The starting design was a 113-residue nanobody (VHH) modelled against a zinc-binding alcohol dehydrogenase from Pseudonocardiaceae.

Target sequence: MRAAVVEAPGSAPVPRERPGPGDGEVRVRVAAAPITPLDRLCASGASYFGPPAVPYVPGVQGVGTAADGRLVWFATPAGMAPGDGSMRESVTVPERDVVALPDGADPVLVAALGLSAVAEAWTRQAQGRADRRVVVDLTS

Starting binder sequence: DVQLQASGGGSVQAGGSLRLSCVASQNILLFYLLGWYRQVPGSQRERVALIRFSFTGYAGSVEGRFTISRDNAKNSIYLQMNNLKPEDSAVYYCRAFDDNDYWGQGTQVTVSS

Predicted structure:
């Protein structure tokens, strides 16, 4: 399947074919994968986490459709521990790393705002805010 | 604004145990990369342990002896430190990182021979 791959510490990810996700608890078809400060820090090789195990797919979080039809936000260990991240067509993640989102939520907007801001908005009728993230849109 | 308050440091003999705590002033722990770091004078701050959702990571020098955990209901993270060595003496800092980067003020751990 298509993925963005970091092949050396400090290198930008490049498009590659990767084997599909293995067995897991929740399969997610990825709709949006933000590029976060944590992703850049991990890929740089200069983080306190040490050099990432290369090659790997970056993306510590993403939004997509679970196999059961739910729209979900999910987390990955990419760049911090062995395992590929959200910058691929689909992922498998443990159930505990998944948060269900309301029907009709915009995957790109949720990814851009981050889950903390979305959680606050769920409890309040707040307007969206400008965000500082770049989001990889995998739906097109 | 989020504040992190680290506590639980102290003096202990080699082979002893300590448990560090870090309390956040707001409900931020569920989604952030959480960690403990340490620094001895004259050295750079080093990663000790991290936790995010279902994964944890440890520095090789503490693996098998230290355990990071969190309690989201108490807005707290913990570091259980067992079989302490003099080399573990340092100021320990907690950190929460996502779009923002928050650090605690640190707590001193001193391990005597």
């Amino acid at each position: 399947m298509r993925a963005a791959v970091v092949e050396a510490p400090g290198s930008a990810p490049v498009p590659r074919e990767r084997p599909g996700p293995g067995d897991g608890e929740v399969r997610v078809r990825v709709a949006a994968a933000p590029i976060t400060p944590l992703d850049r820090l991990c890929a740089s090789g200069a983080s306190y986490f040490g050099p990432p195990a290369v090659p790997y797919v970056p993306g510590v979080q993403g939004v997509g459709t679970a196999a059961d039809g739910r729209l979900v936000w999910f987390a990955t260990p990419a760049g911090m521990a062995p395992g590929d991240g959200s910058m691929r067509e689909s992922v498998t993640v443990p159930e505990r790393d998944v948060v269900a989102l309301p029907d009709g939520a915009d995957p790109v907007l949720v990814a851009a705002l981050g889950l903390s801001a979305v959680a606050e908005a769920w409890t309040r009728q707040a307007q969206g805010r400008a965000d500082r993230r770049v989001v990889v849109d995998l739906t097109s | 604004d989020v504040q992190l308050q680290a506590s639980g440091g102290g003096s202990v003999q080699a082979g002893g145990s300590l448990r560090l705590s870090c309390v956040a002033s707001q409900n931020i722990l569920l989604f952030y990369l959480l960690g403990w770091y340490r620094q001895v004078p004259g050295s750079q701050r080093e990663r000790v342990a991290l936790i995010r959702f279902s994964f944890t990571g440890y520095a090789g020098s503490v693996e098998g002896r230290f355990t990071i955990s969190r309690d989201n209901a108490k807005n707290s993270i913990y570091l259980q430190m067992n079989n302490l060595k003099p080399e573990d003496s340092a100021v320990y800092y907690c950190r929460a990182f996502d779009d923002n980067d928050y650090w605690g003020q640190g707590t001193q751990v001193t391990v005597s021979s």

Every structure and binding effect described here was predicted by computation, not measured. Residues are numbered sequentially along each chain, not by an antibody scheme.

The binder sat with all three CDR loops on the target. In CDR1, Phe31 touched target Leu115 and Ser116, while Leu33 met target Leu38, Phe49 and Met80. In CDR2, Arg52 hydrogen-bonded to the backbone of target Val60, and Phe53, Ser54 and Phe55 lay across a surface that included target Ala75, Met80 and Asp97. In CDR3, Phe97 covered target Pro37, Leu38 and Leu41, and Asp98 and Asp99 formed salt bridges with target Arg133. The framework residues Tyr37 and Arg47 rested against target Tyr48.

Each design was made from the best so far, called the baseline, and compared with it.

## Design 1: F53D

For binding to the target, F53D in CDR2 was predicted to be detrimental. Phe53 had rested against target Trp73, Ala75 and Asp97, and with aspartate the binder could not be placed reliably. A carboxylate probably suited neither the nonpolar surface nor the like charge of target Asp97. The baseline stayed as it was.

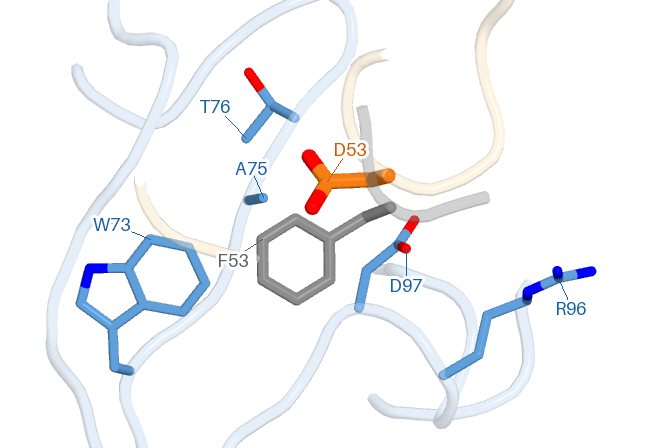
F53D is shown near target Trp73, Ala75 and Asp97, with the old side chain in gray, the new one in orange and target residues in blue. The close-ups each come from a single predicted structure, whose polar contacts are dashed; the discussion ignores those that don't recur across predictions.

## Design 2: D99W

With D99W in CDR3, the binder was expected to bind about as tightly as before. The salt bridge to target Arg133 gave way to packing against target Pro34, Thr36, Pro37 and Arg133, and binder Arg52 gained a hydrogen bond to the backbone of target Thr76. The new contacts may have roughly repaid the lost charge pair. The mutation was not kept.

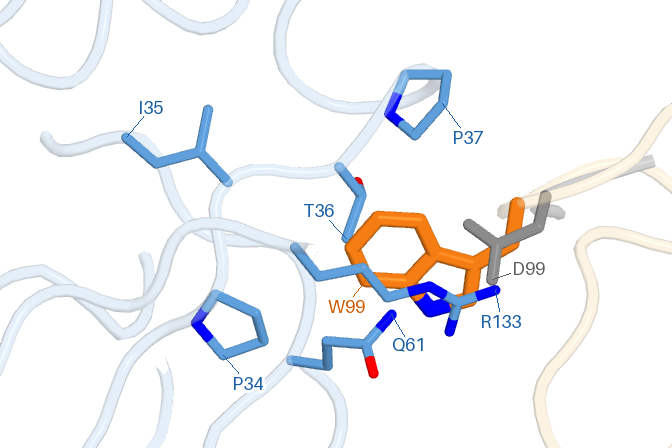
D99W is shown with target Pro34, Thr36, Pro37 and Arg133.

## Design 3: F53I/D99E

Following F53I/D99E, the modelled complex showed essentially unchanged binding. Ile53 kept target Ala75 and Asp97 but exchanged Trp73 for Thr76, while Glu99 preserved the salt bridge to target Arg133 and reached Pro37. The binder shifted, gaining packing through Leu50 and Arg52 but losing the hydrogen bonds from Ser54 to target Asp97 and the contact of Leu33 with target Met80. Gains and losses apparently balanced, and the baseline stood.

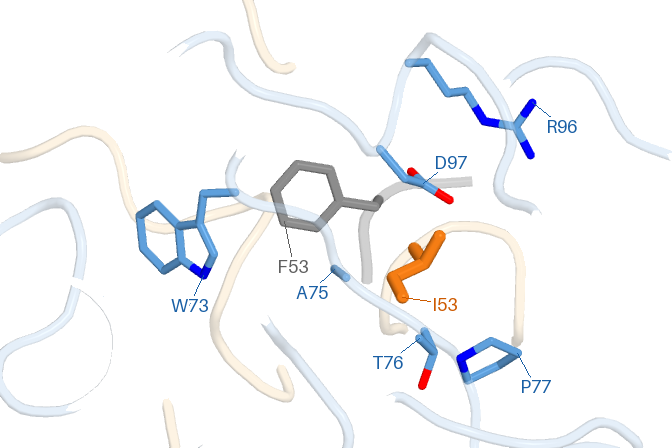
F53I is shown with target Trp73, Ala75, Thr76 and Asp97.

## Design 4: N100D

With N100D, predicted binding held steady. Neither residue at this CDR3 position made lasting contact with the target, which probably explains why the added charge mattered little. Binder Phe55 picked up a contact with target Phe49, but the starting design remained the baseline.

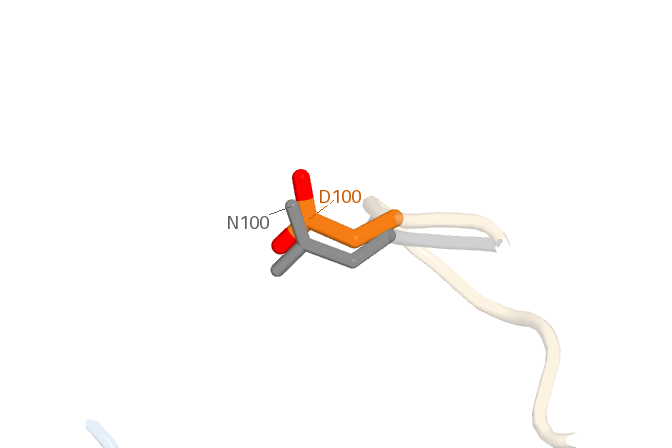
N100D is shown with no target residue near enough to draw.

## Design 5: F55L

Our calculations indicated that F55L in CDR2 favored complex formation. Phenylalanine had touched target Pro77 and Met80, whereas leucine settled against Phe49 and Met80. Binder Arg52 also gained a hydrogen bond to the backbone of target Thr76. The smaller, branched side chain may have fitted better between these hydrophobic loop residues. This design became the baseline.

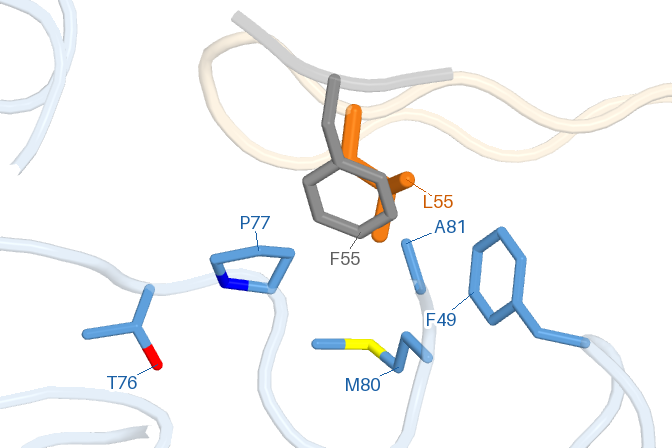
F55L is shown with target Phe49, Pro77 and Met80.

## Design 6: F53K

F53K was computed to be detrimental to binding. In the baseline, Phe53 contacted target Trp73, Ala75, Asp97 and Val99, but lysine left the complex without a dependable arrangement. Although it could in principle pair with target Asp97, lysine fared poorly, as aspartate had, suggesting that nonpolar contact mattered more here than charge. The mutation was dropped.

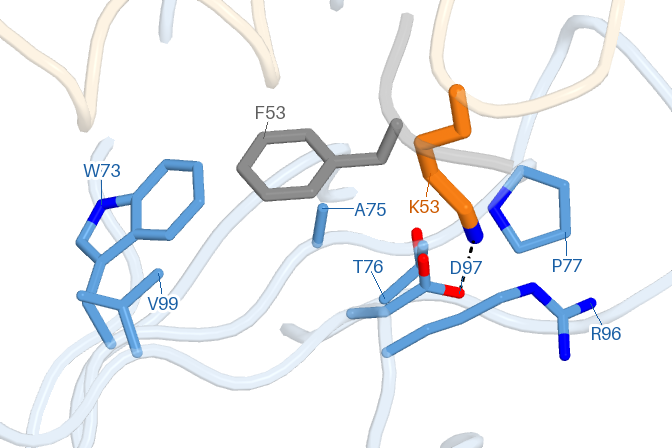
F53K is shown with target Trp73, Ala75, Asp97 and Val99.

## Design 7: L30F/G57R

With L30F/G57R, the binder was expected to bind much as the baseline did. Position 30 in CDR1 had no persistent target contact before or after. In CDR2, Gly57 had only grazed target Phe49, while arginine lay against it and hydrogen-bonded to the backbone of target Met80. Binder Arg47, however, lost its hydrogen bond to the backbone of target Tyr48, perhaps cancelling the gain. Neither mutation was kept.

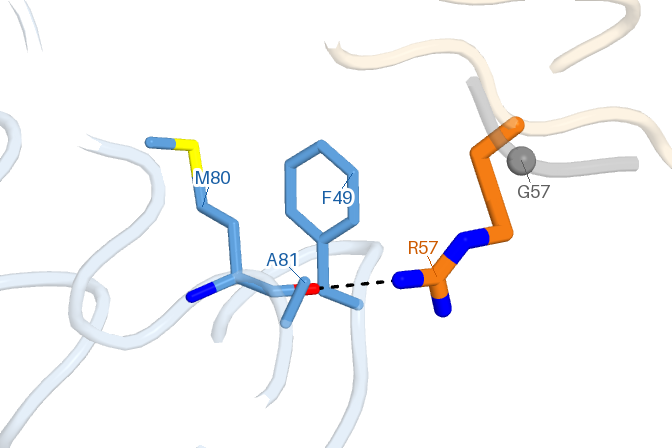
G57R is shown with target Phe49, Met80 and Ala81.

## Design 8: S54H

Following S54H in CDR2, the complex showed impaired binding in the calculations. Ser54 had touched target Arg96 and hydrogen-bonded to target Asp97 through both backbone and side chain. No trustworthy placement emerged with histidine, whose ring may have been too bulky for that close approach. Serine stayed.

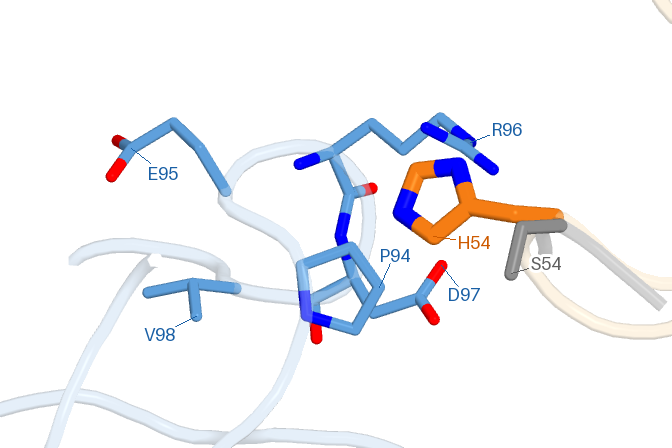
S54H, laid onto the earlier design's pose, is shown with target Glu95, Arg96 and Asp97.

## Design 9: F53L

With F53L, predicted binding improved. Leucine kept target Ala75 and Asp97 and traded Trp73 and Val99 for Thr76 and Pro77. The binder moved, bringing its Phe31 onto target Asp97 and Val99 and its Arg52 onto target Met80. It gave up the Arg47 hydrogen bond to target Tyr48 and some packing against target Val60 and Arg96.

A smaller nonpolar side chain plausibly let the loops settle more favorably. Isoleucine had brought no gain, but it differs in branching and was tried alongside D99E on an earlier baseline. F53L joined F55L in the baseline.

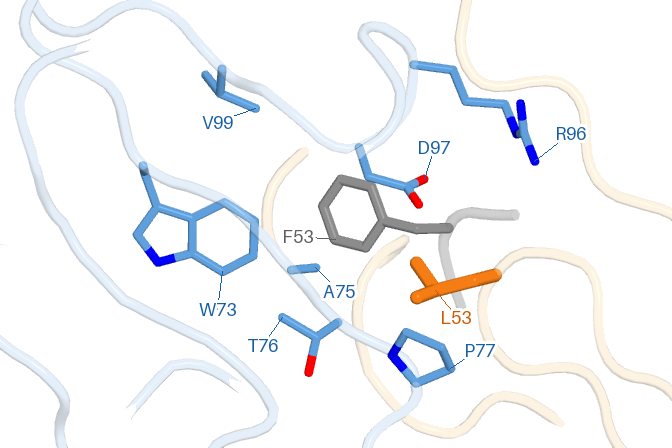
F53L is shown with target Ala75, Thr76, Pro77 and Asp97.

## Design 10: I28V

Our calculations indicated that I28V in CDR1 was neutral toward complex formation. Isoleucine had touched target Trp73, and the shorter valine touched Ser116 instead. Neither contact seemed decisive, and the baseline was unchanged.

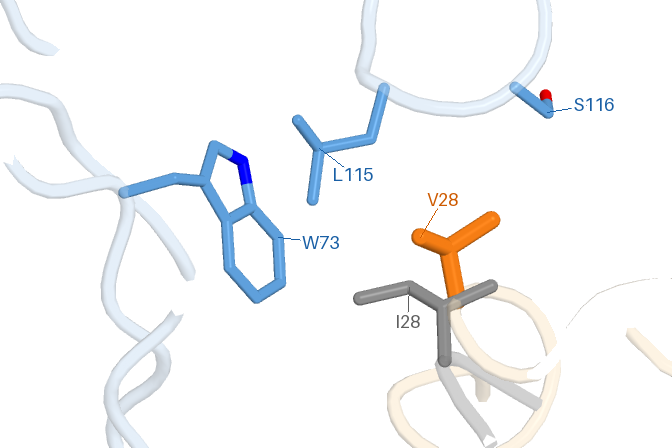
I28V is shown with target Trp73, Leu115 and Ser116.

## Design 11: L33S

For binding to the target, L33S in CDR1 was predicted to be strongly detrimental. Leu33 had bridged target Leu38 and Phe49, and with serine the binder's position became uncertain. A small polar side chain probably left this hydrophobic patch unfilled. The mutation was discarded.

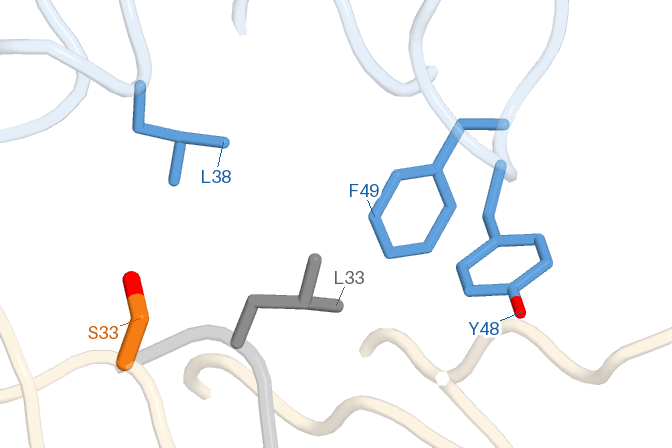
L33S is shown with target Leu38, Tyr48 and Phe49.

## Design 12: L33I

With L33I, the binder was expected to bind less tightly. Isoleucine held target Leu38 but no longer reached Phe49. Binder Phe31 lost target Asp97 and Val99, and binder Phe97 lost target Leu38. New contacts from Leu30 to target Trp73 and from Asp98 to target Arg133 did not compensate. Isoleucine is as large as leucine but branches nearer the backbone, so shape appeared to matter as well as hydrophobicity. Leu33 stayed.

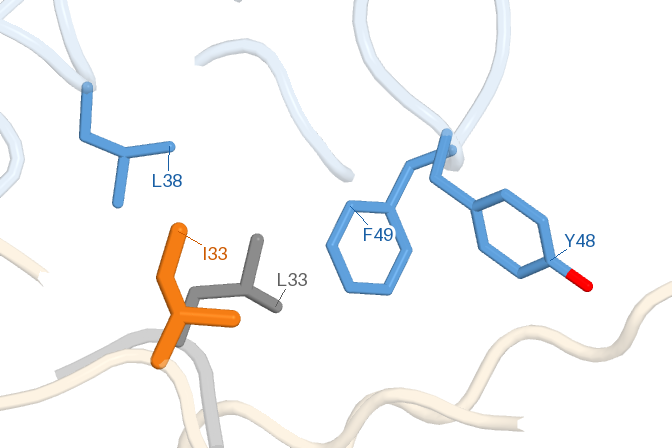
L33I is shown with target Leu38, Tyr48 and Phe49.

## Design 13: D99W

Following D99W, now made on the F53L/F55L baseline, the modelled complex showed improved binding. Tryptophan replaced the salt bridge with broad contact along target Ile35, Thr36, Pro37 and Arg133. Next door, binder Asp98 gained a hydrogen bond to the backbone of target Leu38, while binder Phe31 lost touch with target Asp97.

The same mutation had been neutral in design 2. The intervening CDR2 changes may have positioned CDR3 to make better use of the large ring, a reason to revisit mutations after a pose moves. D99W was carried forward.

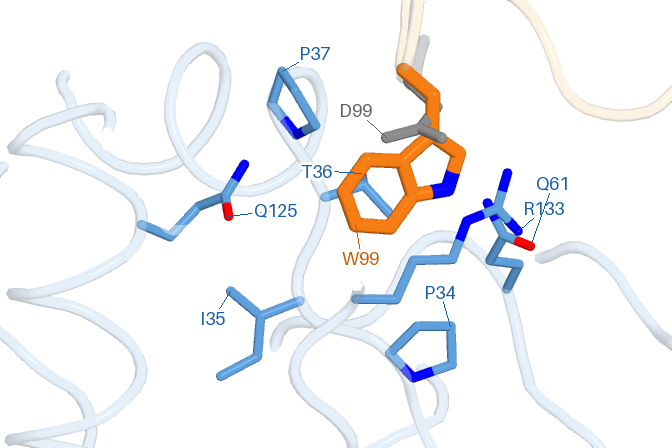
D99W is shown with target Ile35, Thr36, Pro37 and Arg133.

## Design 14: R52E/L55I

With R52E/L55I in CDR2, predicted binding weakened sharply. Arg52 had lain against target Leu38 and Met80 and hydrogen-bonded to the backbone at target Val60 and Thr76, while Leu55 had contacted target Phe49, Met80 and Ala81. The variant could not be placed reliably. Glutamate cannot donate hydrogen bonds to backbone carbonyls as arginine does, making it a plausible cause, but the two mutations were not separated. Both were dropped.

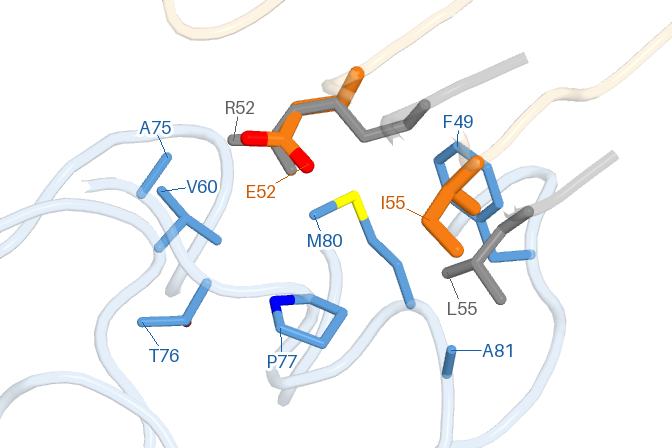
R52E/L55I is shown with target Phe49, Val60, Thr76 and Met80.

## Design 15: L30E/W99R

Our calculations indicated that L30E/W99R strongly disfavored complex formation. Leu30 by now touched target Ala75 and Asp97, and Trp99 covered target Ile35 to Pro37 and Arg133. No convincing arrangement survived their replacement. Each mutation risked repulsion, Glu30 from target Asp97 and Arg99 from target Arg133, and either or both could have been responsible. The baseline stood.

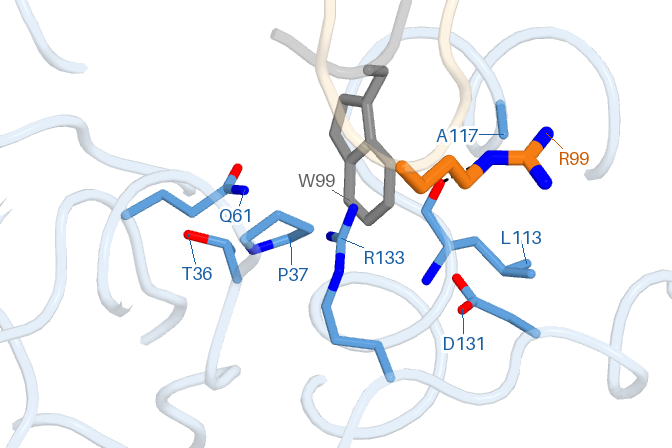
W99R is shown with target Thr36, Pro37 and Arg133.

## Design 16: G57S/D98N

G57S/D98N was predicted to be beneficial for binding. In CDR2, Ser57 made fuller contact with target Phe49 than glycine had and hydrogen-bonded to the backbone of target Tyr48. Binder Leu50 also gained contact with target Phe49. In CDR3, Asn98 kept the aspartate's packing against target Leu38 and its hydrogen bonds to target Thr36 and the Leu38 backbone. The visible gains lay around Ser57, but neither mutation was tested alone, so the credit belongs to the pair. Both entered the baseline.

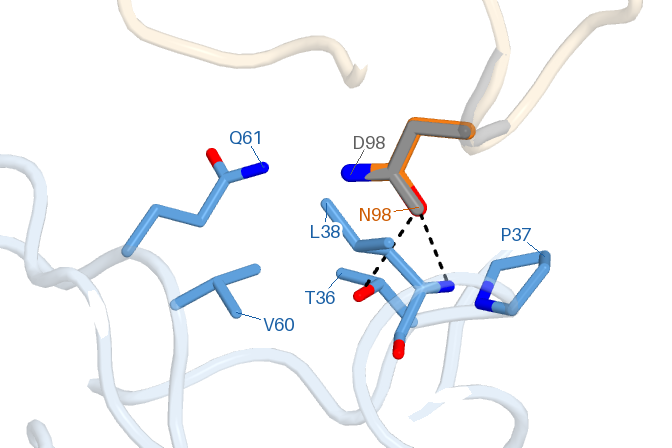
D98N is shown with target Thr36, Pro37 and Leu38.

## Design 17: F31Y

With F31Y in CDR1, the binder was expected to bind about as tightly as the baseline. Phe31 had touched target Gln61, Trp73 and Ala75, whereas tyrosine kept only Trp73. Binder Leu30 moved from target Asp97 to Trp73, Leu55 gained target Pro77, and Trp99 lost target Ile35. The interface seemed to absorb the added hydroxyl without profit, and Phe31 was retained.

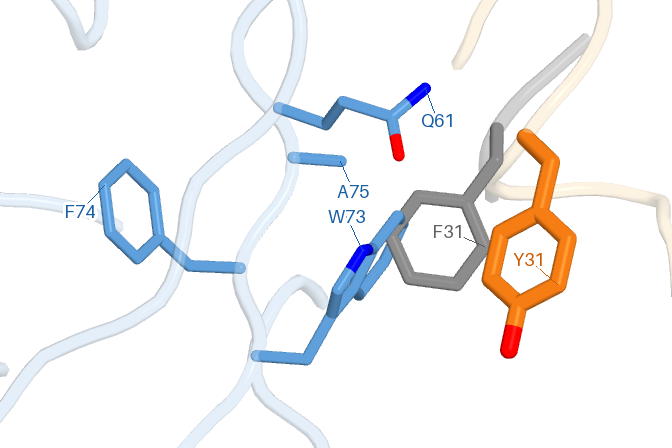
F31Y is shown with target Gln61, Trp73 and Ala75.

## The final design and what the target favors

The best was design 16, which carried F53L/F55L/G57S/D98N/D99W. It had a confidently modelled interface and was predicted to bind far better than the starting design.

Final binder sequence: DVQLQASGGGSVQAGGSLRLSCVASQNILLFYLLGWYRQVPGSQRERVALIRLSLTSYAGSVEGRFTISRDNAKNSIYLQMNNLKPEDSAVYYCRAFNWNDYWGQGTQVTVSS

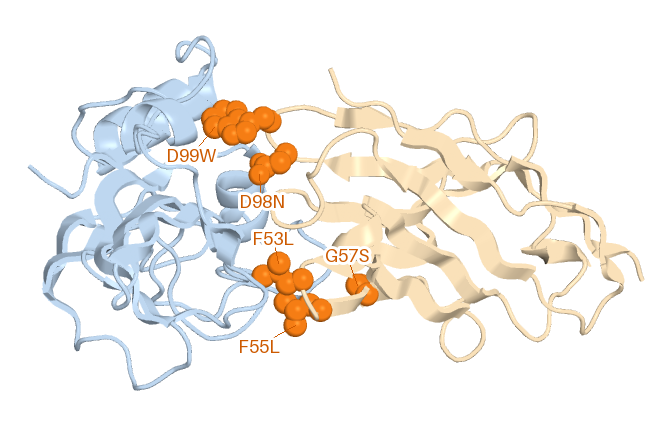
The whole final complex is shown with the target in pale blue, the binder in pale orange and the side chains that differ from the start as orange spheres.

The predictions favor a binder that covers target Leu38, Phe49 and Met80 with well-fitted nonpolar side chains. Leucine was preferred at binder positions 33 and 55, and also at 53, against target Ala75 to Pro77. In CDR3, the favored arrangement placed the aromatic Phe97, which was never varied, and Trp99 around target Pro37, although tryptophan helped only once Leu53 and Leu55 were present.

Around this packing, the predictions favor hydrogen bonds to the target's backbone: from binder Arg52 to target Val60 and Thr76, from Ser57 to target Tyr48, and from Asn98 to target Leu38. Conservative changes at binder positions 28, 31 and 100 made little difference.

They argue against either charge at binder position 53, a bulky residue such as histidine at 54, and a small polar or differently branched residue at 33. With less certainty, because these mutations came in pairs, they also disfavor glutamate at 30 or 52, isoleucine at 55 and arginine at 99.